# A Two-Helix Minibinder for a Nucleotidyltransferase

A phenylalanine sits on a strand of our target, a nucleotidyltransferase from the Terrabacteria group, just ahead of a loop rich in aspartates. What should a binder offer an oily ring with so much negative charge next door?

Target sequence: MYDFEYVSKKEAAPAKNELIEIINKVQDILRNKDVSFQFQFIGSSSRNMITCDRQSNIGYDFDVNLDVFYDDDRYDPGKIKHIMMDAFNSVVLRYGYGYCEDSTRVFTIKKIDHWRSRIMQSCDFAIVNNYTDKAGTVLQQYIRFNKEQRSYVWVDQTKGYYTKPKEDWLKKHGYWDEVLERYLYKKNNNEGLVKKSRALYAEAINEIYMKHRA

Starting binder: MRRLLRRYKRIYRRLAKRYSSVWFEKREARRSGGDTSDASTEMRVLLRLIKFAYGVIVYLEERL

Co-folded model of the target and the binder:
Amino acid sequence: MYDFEYVSKKEAAPAKNELIEIINKVQDILRNKDVSFQFQFIGSSSRNMITCDRQSNIGYDFDVNLDVFYDDDRYDPGKIKHIMMDAFNSVVLRYGYGYCEDSTRVFTIKKIDHWRSRIMQSCDFAIVNNYTDKAGTVLQQYIRFNKEQRSYVWVDQTKGYYTKPKEDWLKKHGYWDEVLERYLYKKNNNEGLVKKSRALYAEAINEIYMKHRA
Amino acid sequence: MRRLLRRYKRIYRRLAKRYSSVWFEKREARRSGGDTSDASTEMRVLLRLIKFAYGVIVYLEERL
């Protein structure tokens, strides 16, 4: 269906640096509202596994976690997500991105080449909070949007998204090329772009890990 | 100045980690009908410290 290919770190760097500039400006805006956050590029974005489809209208996609710090007695999850999206919306047009598009796990910004009707790049942002259980395991909650009820709640991240130990094991045992091949296959067969890059990445990791761990 | 920047980045990370632990404890207490006032107080102190540490980091990065 699609013809995605991996792009070099050097080719993707201008787009990534532009996103970092946008995020830093949003951090400054929100600090004035007593909301702070850290950010991390995750999944394929953290592993130099950025892809594009040069034949279609789909360019680079990035995935970022926004680890937020705010007074939860003051704001519920819906209010905090809207405060975050409003801050991004106040910045992104200057960089050629459209306004935030809200979805179940993330909100998304896209930079569009209007002359070619092409998405040059996009970034999915998840609002998260990480914590450590008694066993020392780092766990995560994220803000989930329920479109049917039009409500926002903090929910626990599913186990399949805790991929770091599996990634390390796969690299150590020489299976990373299979992961690269599997992720690209899943991207190319993601009809209608129904699944997000972070889900396809997690699936690829888990599938190759399970294959070799029997 | 670079040594001070690294120190404040470590301080910020530790504060952020503590904030997230208190956040989770508060949420668990709320689910069980427990008292959340101590957690709320600690979280507000942590938010002020996080804001200050981040401001120091920004100031130092602009001068380097």

Every structure and binding effect described here is computed, not measured. The ring is the target's Phe69, and both binder helices lie against it. Each mutant carries swaps in the binder and is compared with the template, the best design so far. Swaps are carried forward only when a mutant becomes the template.

## The second helix and the Phe69 patch

Relative to the starting design, is V58M a tighter or a looser binder?

Prediction: Neither; affinity is about the same. Val58, on helix 2, has no steady contact with the target, and methionine only grazes target Asp28. Elsewhere, binder Arg27 loses its hydrogen bond to target Gln141, at no evident cost.

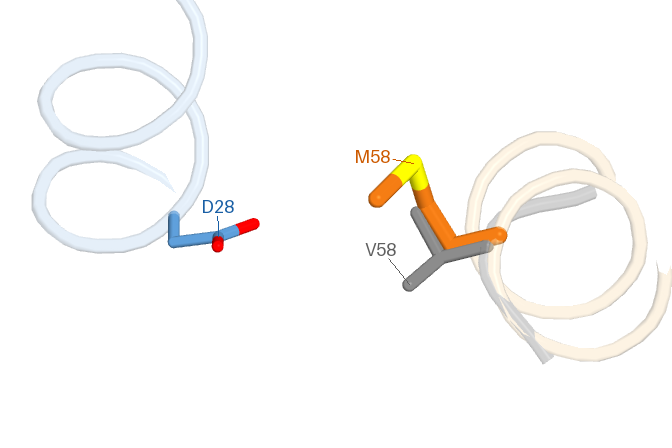
V58M beside target Asp28, with the old side chain gray, the new one orange and the target residue blue. The close-ups each come from a single predicted structure, whose polar contacts are dashed; only those that persist from model to model count as bonds in the text.

Is binding preserved in the L47K mutant?

Prediction: No, it is greatly reduced. Leu47, on helix 2, rests against target Phe69, Tyr70 and Asp71. Lysine might seem a good match for the aspartate, but the mutant finds no reliable pose. Nonpolar packing probably matters more here than charge.

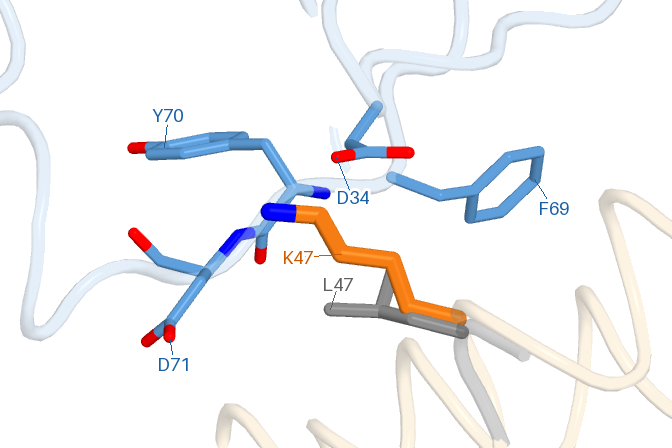
L47K laid onto the template's pose, near target Asp34, Phe69, Tyr70 and Asp71.

Is Y12L/L47G a weaker or a stronger partner for the target?

Prediction: Much weaker, it appears. In the template, Tyr12 of helix 1 leans on target Gln38. Leucine removes that ring, while glycine strips away the Leu47 side chain and may loosen helix 2. No convincing complex emerges, and either swap could be responsible.

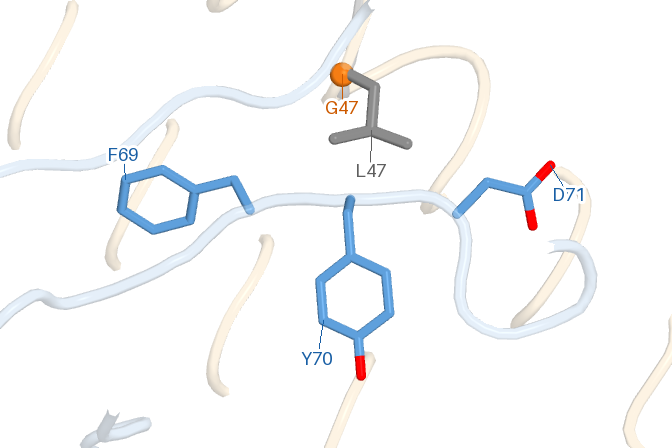
L47G laid onto the template's pose, facing target Phe69, Tyr70 and Asp71.

## The first helix and the acidic loop

Is A16R/K26R worse at binding than the template?

Prediction: Yes, far worse. On helix 1, Ala16 touches target Phe69, and Lys26 forms salt bridges with target Asp72 and Asp73. K26R keeps the charge, so a bulky arginine at position 16 is the likelier problem, but this double mutant, whose pose is uncertain, cannot settle that.

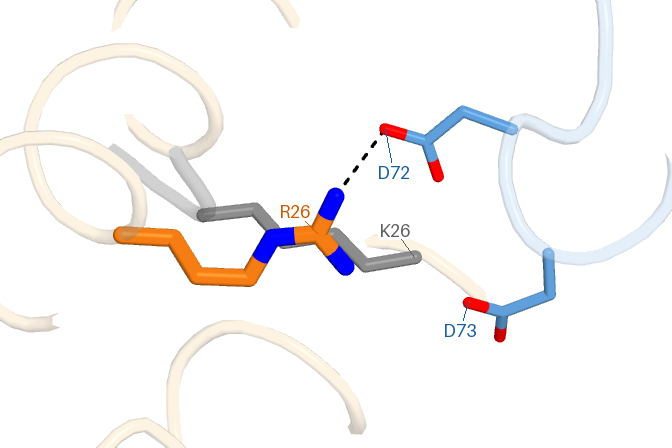
K26R beside target Asp72 and Asp73.

Does W23E leave affinity intact?

Prediction: No, affinity drops sharply. Trp23, on helix 1, lies against target Asn129 and Trp154. With glutamate, the binder cannot be placed confidently, plausibly because a broad aromatic surface gives way to a negative charge near an acidic loop.

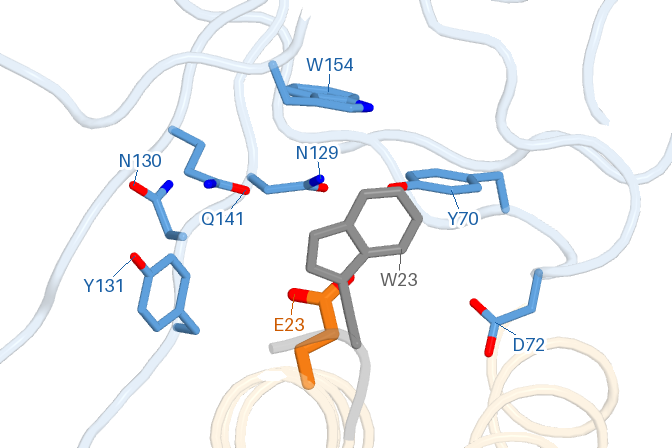
W23E among target residues including Asp72, Asn129, Tyr131 and Trp154.

## Contacts with the target's helix, loops and strands

Is the binder improved by K26M/Y54K?

Prediction: It appears not; binding worsens greatly. Methionine cannot form the salt bridges of Lys26. On helix 2, lysine replaces a tyrosine that hydrogen-bonds to target Gln27 and rests on target Arg31, whose charge might repel it. There is no dependable pose, and the two effects cannot be separated.

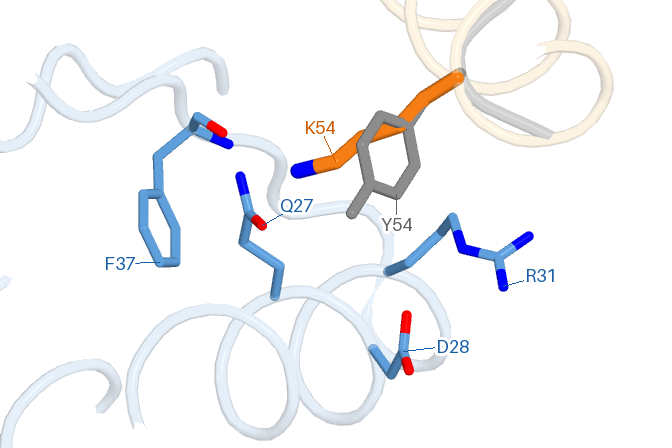
Y54K laid onto the template's pose, near target Gln27, Asp28, Arg31 and Phe37.

Is Y12F/Y54Q a tighter or a looser binder than the template?

Prediction: Much tighter. Phe12 keeps the contact with target Gln38 and also reaches Phe69. Gln54 still lies against target Arg31, but trades the hydrogen bond to Gln27 for bonds to Arg31 and the Phe37 backbone. Binder Phe24 also gains contact with target Asp133. Either swap may supply the gain, and both are carried forward in the new template.

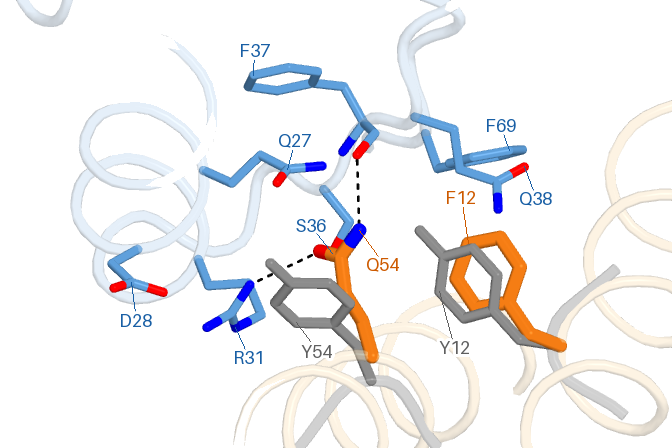
Y12F/Y54Q with target residues including Gln27, Arg31, Phe37, Gln38 and Phe69.

Does F24R preserve binding?

Prediction: Yes, essentially. Phe24, on helix 1, touches target Tyr131 and Asp133, while arginine keeps only Tyr131. Its long side chain may stand in adequately for the ring.

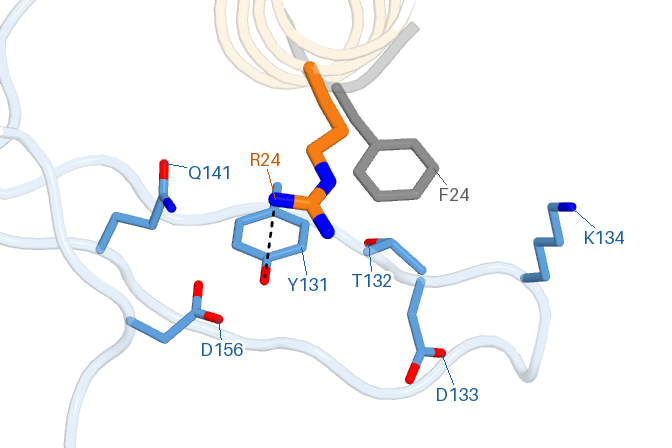
F24R near target Tyr131, Thr132, Asp133 and Lys134.

## Around Phe69 and the neighbouring aspartates

Does I50V make a weaker or a stronger partner?

Prediction: Weaker, it appears. At this helix 2 position, both isoleucine and valine touch target Phe69, so the contacts alone do not explain the loss. Valine, one carbon smaller, may fill the space less snugly.

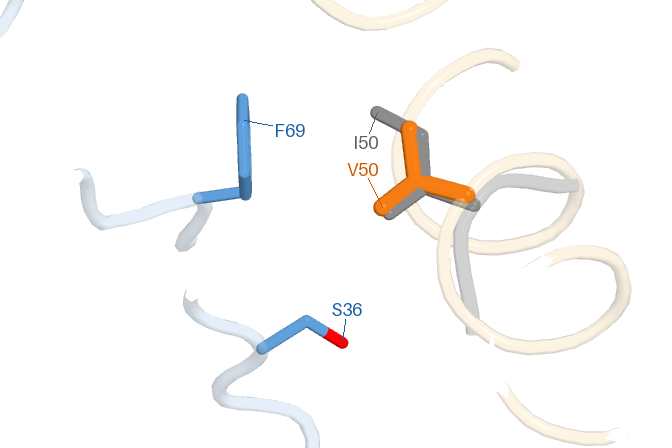
I50V beside target Ser36 and Phe69.

Does F12I/L47R bind worse than the template?

Prediction: Yes, much worse. Ile12 touches target Gln38 but no longer Phe69. Arg47 keeps leucine's partners and adds a hydrogen bond to the target's Tyr70 backbone. Meanwhile, binder Trp23 trades target Tyr70 and Asp72 for Gln141, and binder Arg44 loses its salt bridge to target Asp73. The scattered losses seem to outweigh the gains, whichever swap causes them.

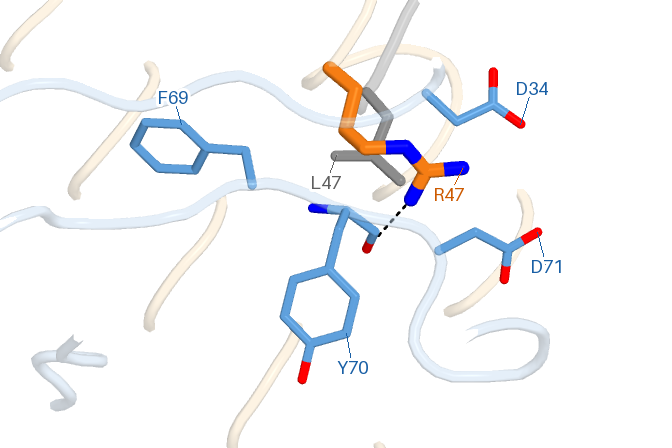
L47R with target Asp34, Phe69, Tyr70 and Asp71.

Is affinity intact after A16L?

Prediction: No, it falls steeply. Ala16 sits against target Phe69, and leucine there yields no credible complex. Since leucine is also nonpolar, the likely trouble is size, which would fit the A16R/K26R result too.

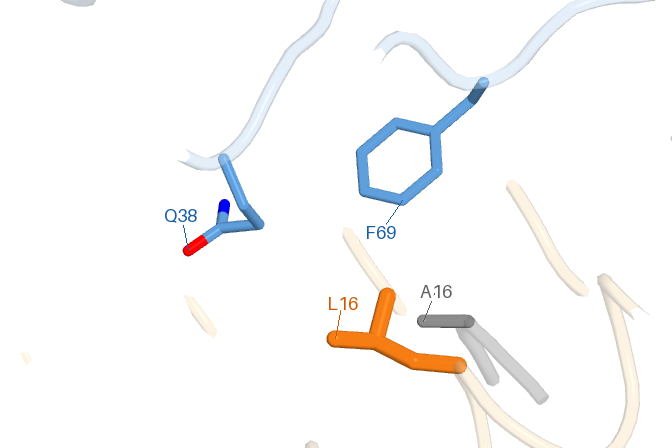
A16L beside target Gln38 and Phe69.

Does K26Y improve the binder?

Prediction: It appears not; binding is far weaker. Tyrosine still rests on target Asp72 and hydrogen-bonds to Asp73, but lysine's salt bridges are gone. This loop seems to need a positive charge, for which a neutral hydrogen bond is a poor substitute.

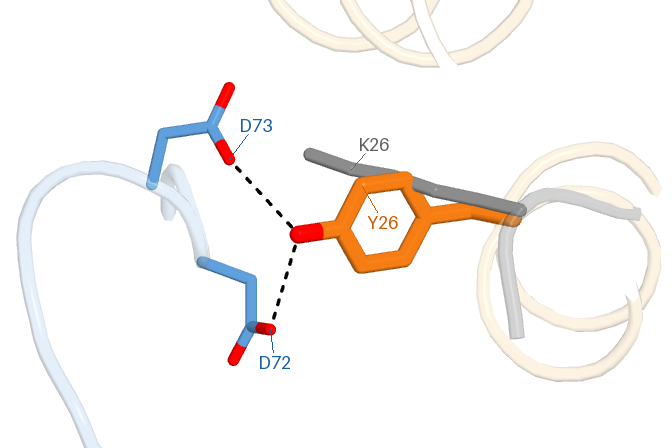
K26Y facing target Asp72 and Asp73.

## Across both binder helices

Does S20A/L47R bind more tightly or more loosely than the template?

Prediction: Far more loosely. The binder adopts a different pose. On helix 1, the hydrogen bond from Ser20 to the target's Asn130 backbone gives way to an alanine touching Phe69. Arg47 moves to the target's helix, hydrogen-bonding to Gln27 and the Asn24 backbone and forming a salt bridge with Asp28. Attractive new contacts need not add up to a better interface.

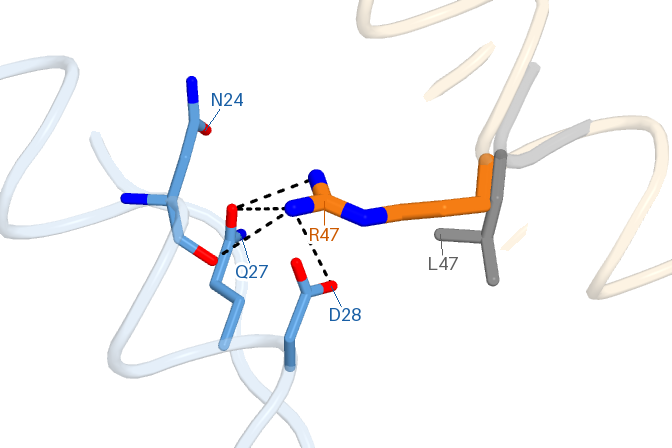
L47R near target Asn24, Gln27 and Asp28, with the old binder laid onto the new pose.

Is binding preserved in L47K/Q54Y?

Prediction: No, it is severely reduced. Lysine again replaces the leucine beside target Phe69, and tyrosine replaces the glutamine that bonds to target Arg31 and Phe37. The pose is unresolved. L47K alone is damaging in the starting design, so this says little about position 54.

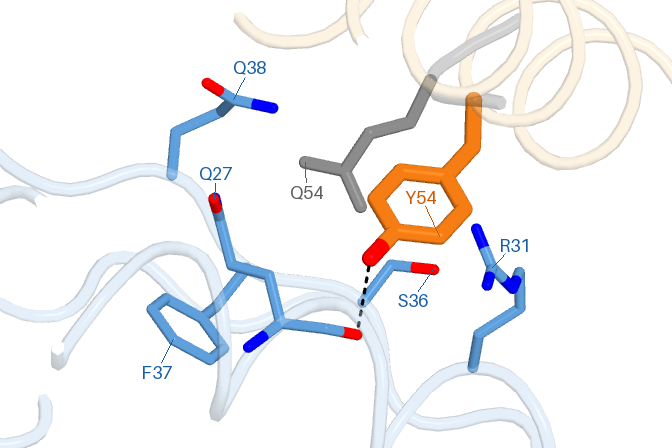
Q54Y among target Gln27, Arg31, Ser36, Phe37 and Gln38.

Is S20A on its own a weaker or a stronger partner?

Prediction: Stronger, it appears. Ala20 gives up serine's bond to target Asn130, but settles against Tyr131 and makes a backbone-to-backbone hydrogen bond with Thr132. Binder Trp23 gains a hydrogen bond to target Asn129. Shedding the hydroxyl may let helix 1 fit this strand more closely. This mutant becomes the template, and it points to L47R as the liability in S20A/L47R.

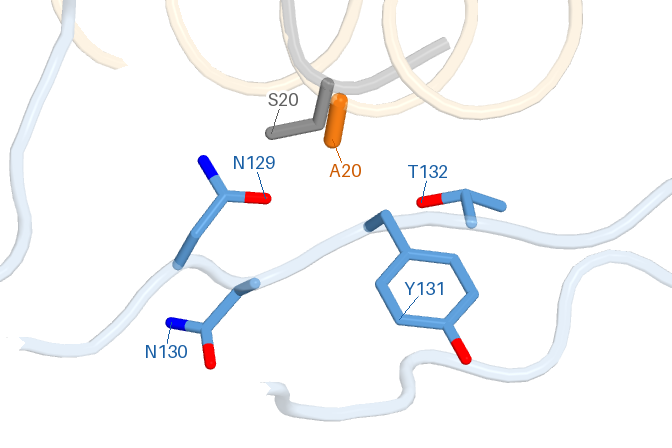
S20A beside target Asn129, Asn130, Tyr131 and Thr132.

Is R31A/K51Q worse at binding than this template?

Prediction: Yes, it is worse. The binder's own Arg31, on helix 1, has no steady target contact, nor does its replacement. Lys51, on helix 2, lies along target Arg31, bonds to its backbone and forms a salt bridge with Asp34, whereas glutamine merely brushes that region. Binder Arg27 and Gln54 also lose their packing against target Tyr131 and Arg31, respectively. K51Q is the likelier cause, though it is not tested alone.

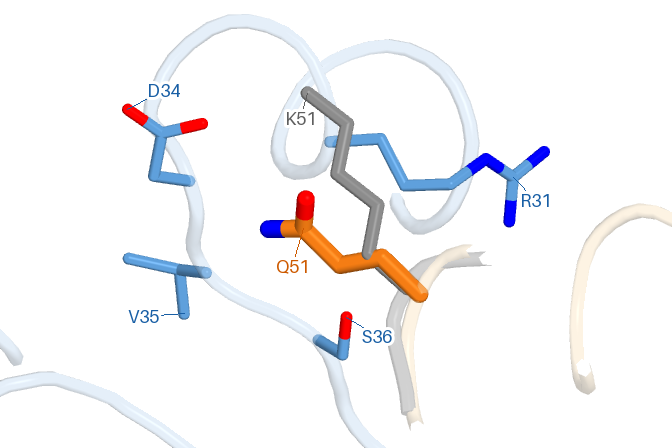
K51Q near target Arg31, Asp34, Val35 and Ser36.

## The whole interface

The best design is Y12F/S20A/Y54Q. It is predicted to bind far better than the start, and its interface is modelled with confidence.

Final binder: MRRLLRRYKRIFRRLAKRYASVWFEKREARRSGGDTSDASTEMRVLLRLIKFAQGVIVYLEERL

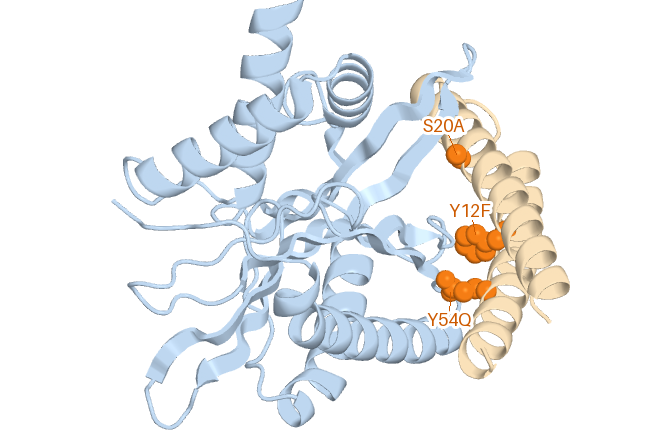
The final complex, with the target pale blue, the binder pale orange and the side chains that differ from the start as orange spheres.

So what does this target want? Around its Phe69, the predictions favor closely fitted nonpolar side chains on the binder: small Ala16, larger Leu47 and Ile50, and the ring of Phe12. Binder Tyr19 also sits there but is untested. Along the target strand from Asn129 to Thr132, they favor a small Ala20 and a broad, aromatic Trp23.

Around that core, they favor positive charge, with binder Lys26 facing target Asp72 and Asp73 and, less certainly, Lys51 facing target Asp34. Binder Gln54 supplies hydrogen bonds to target Arg31 and Phe37, though its predicted benefit is seen only together with Phe12.

Binder positions 24 and 58 tolerate the swaps tried. Elsewhere, the predictions argue against bulk at 16, an acid at 23, a neutral residue at 26, positive charge at 47 and a shorter side chain at 50.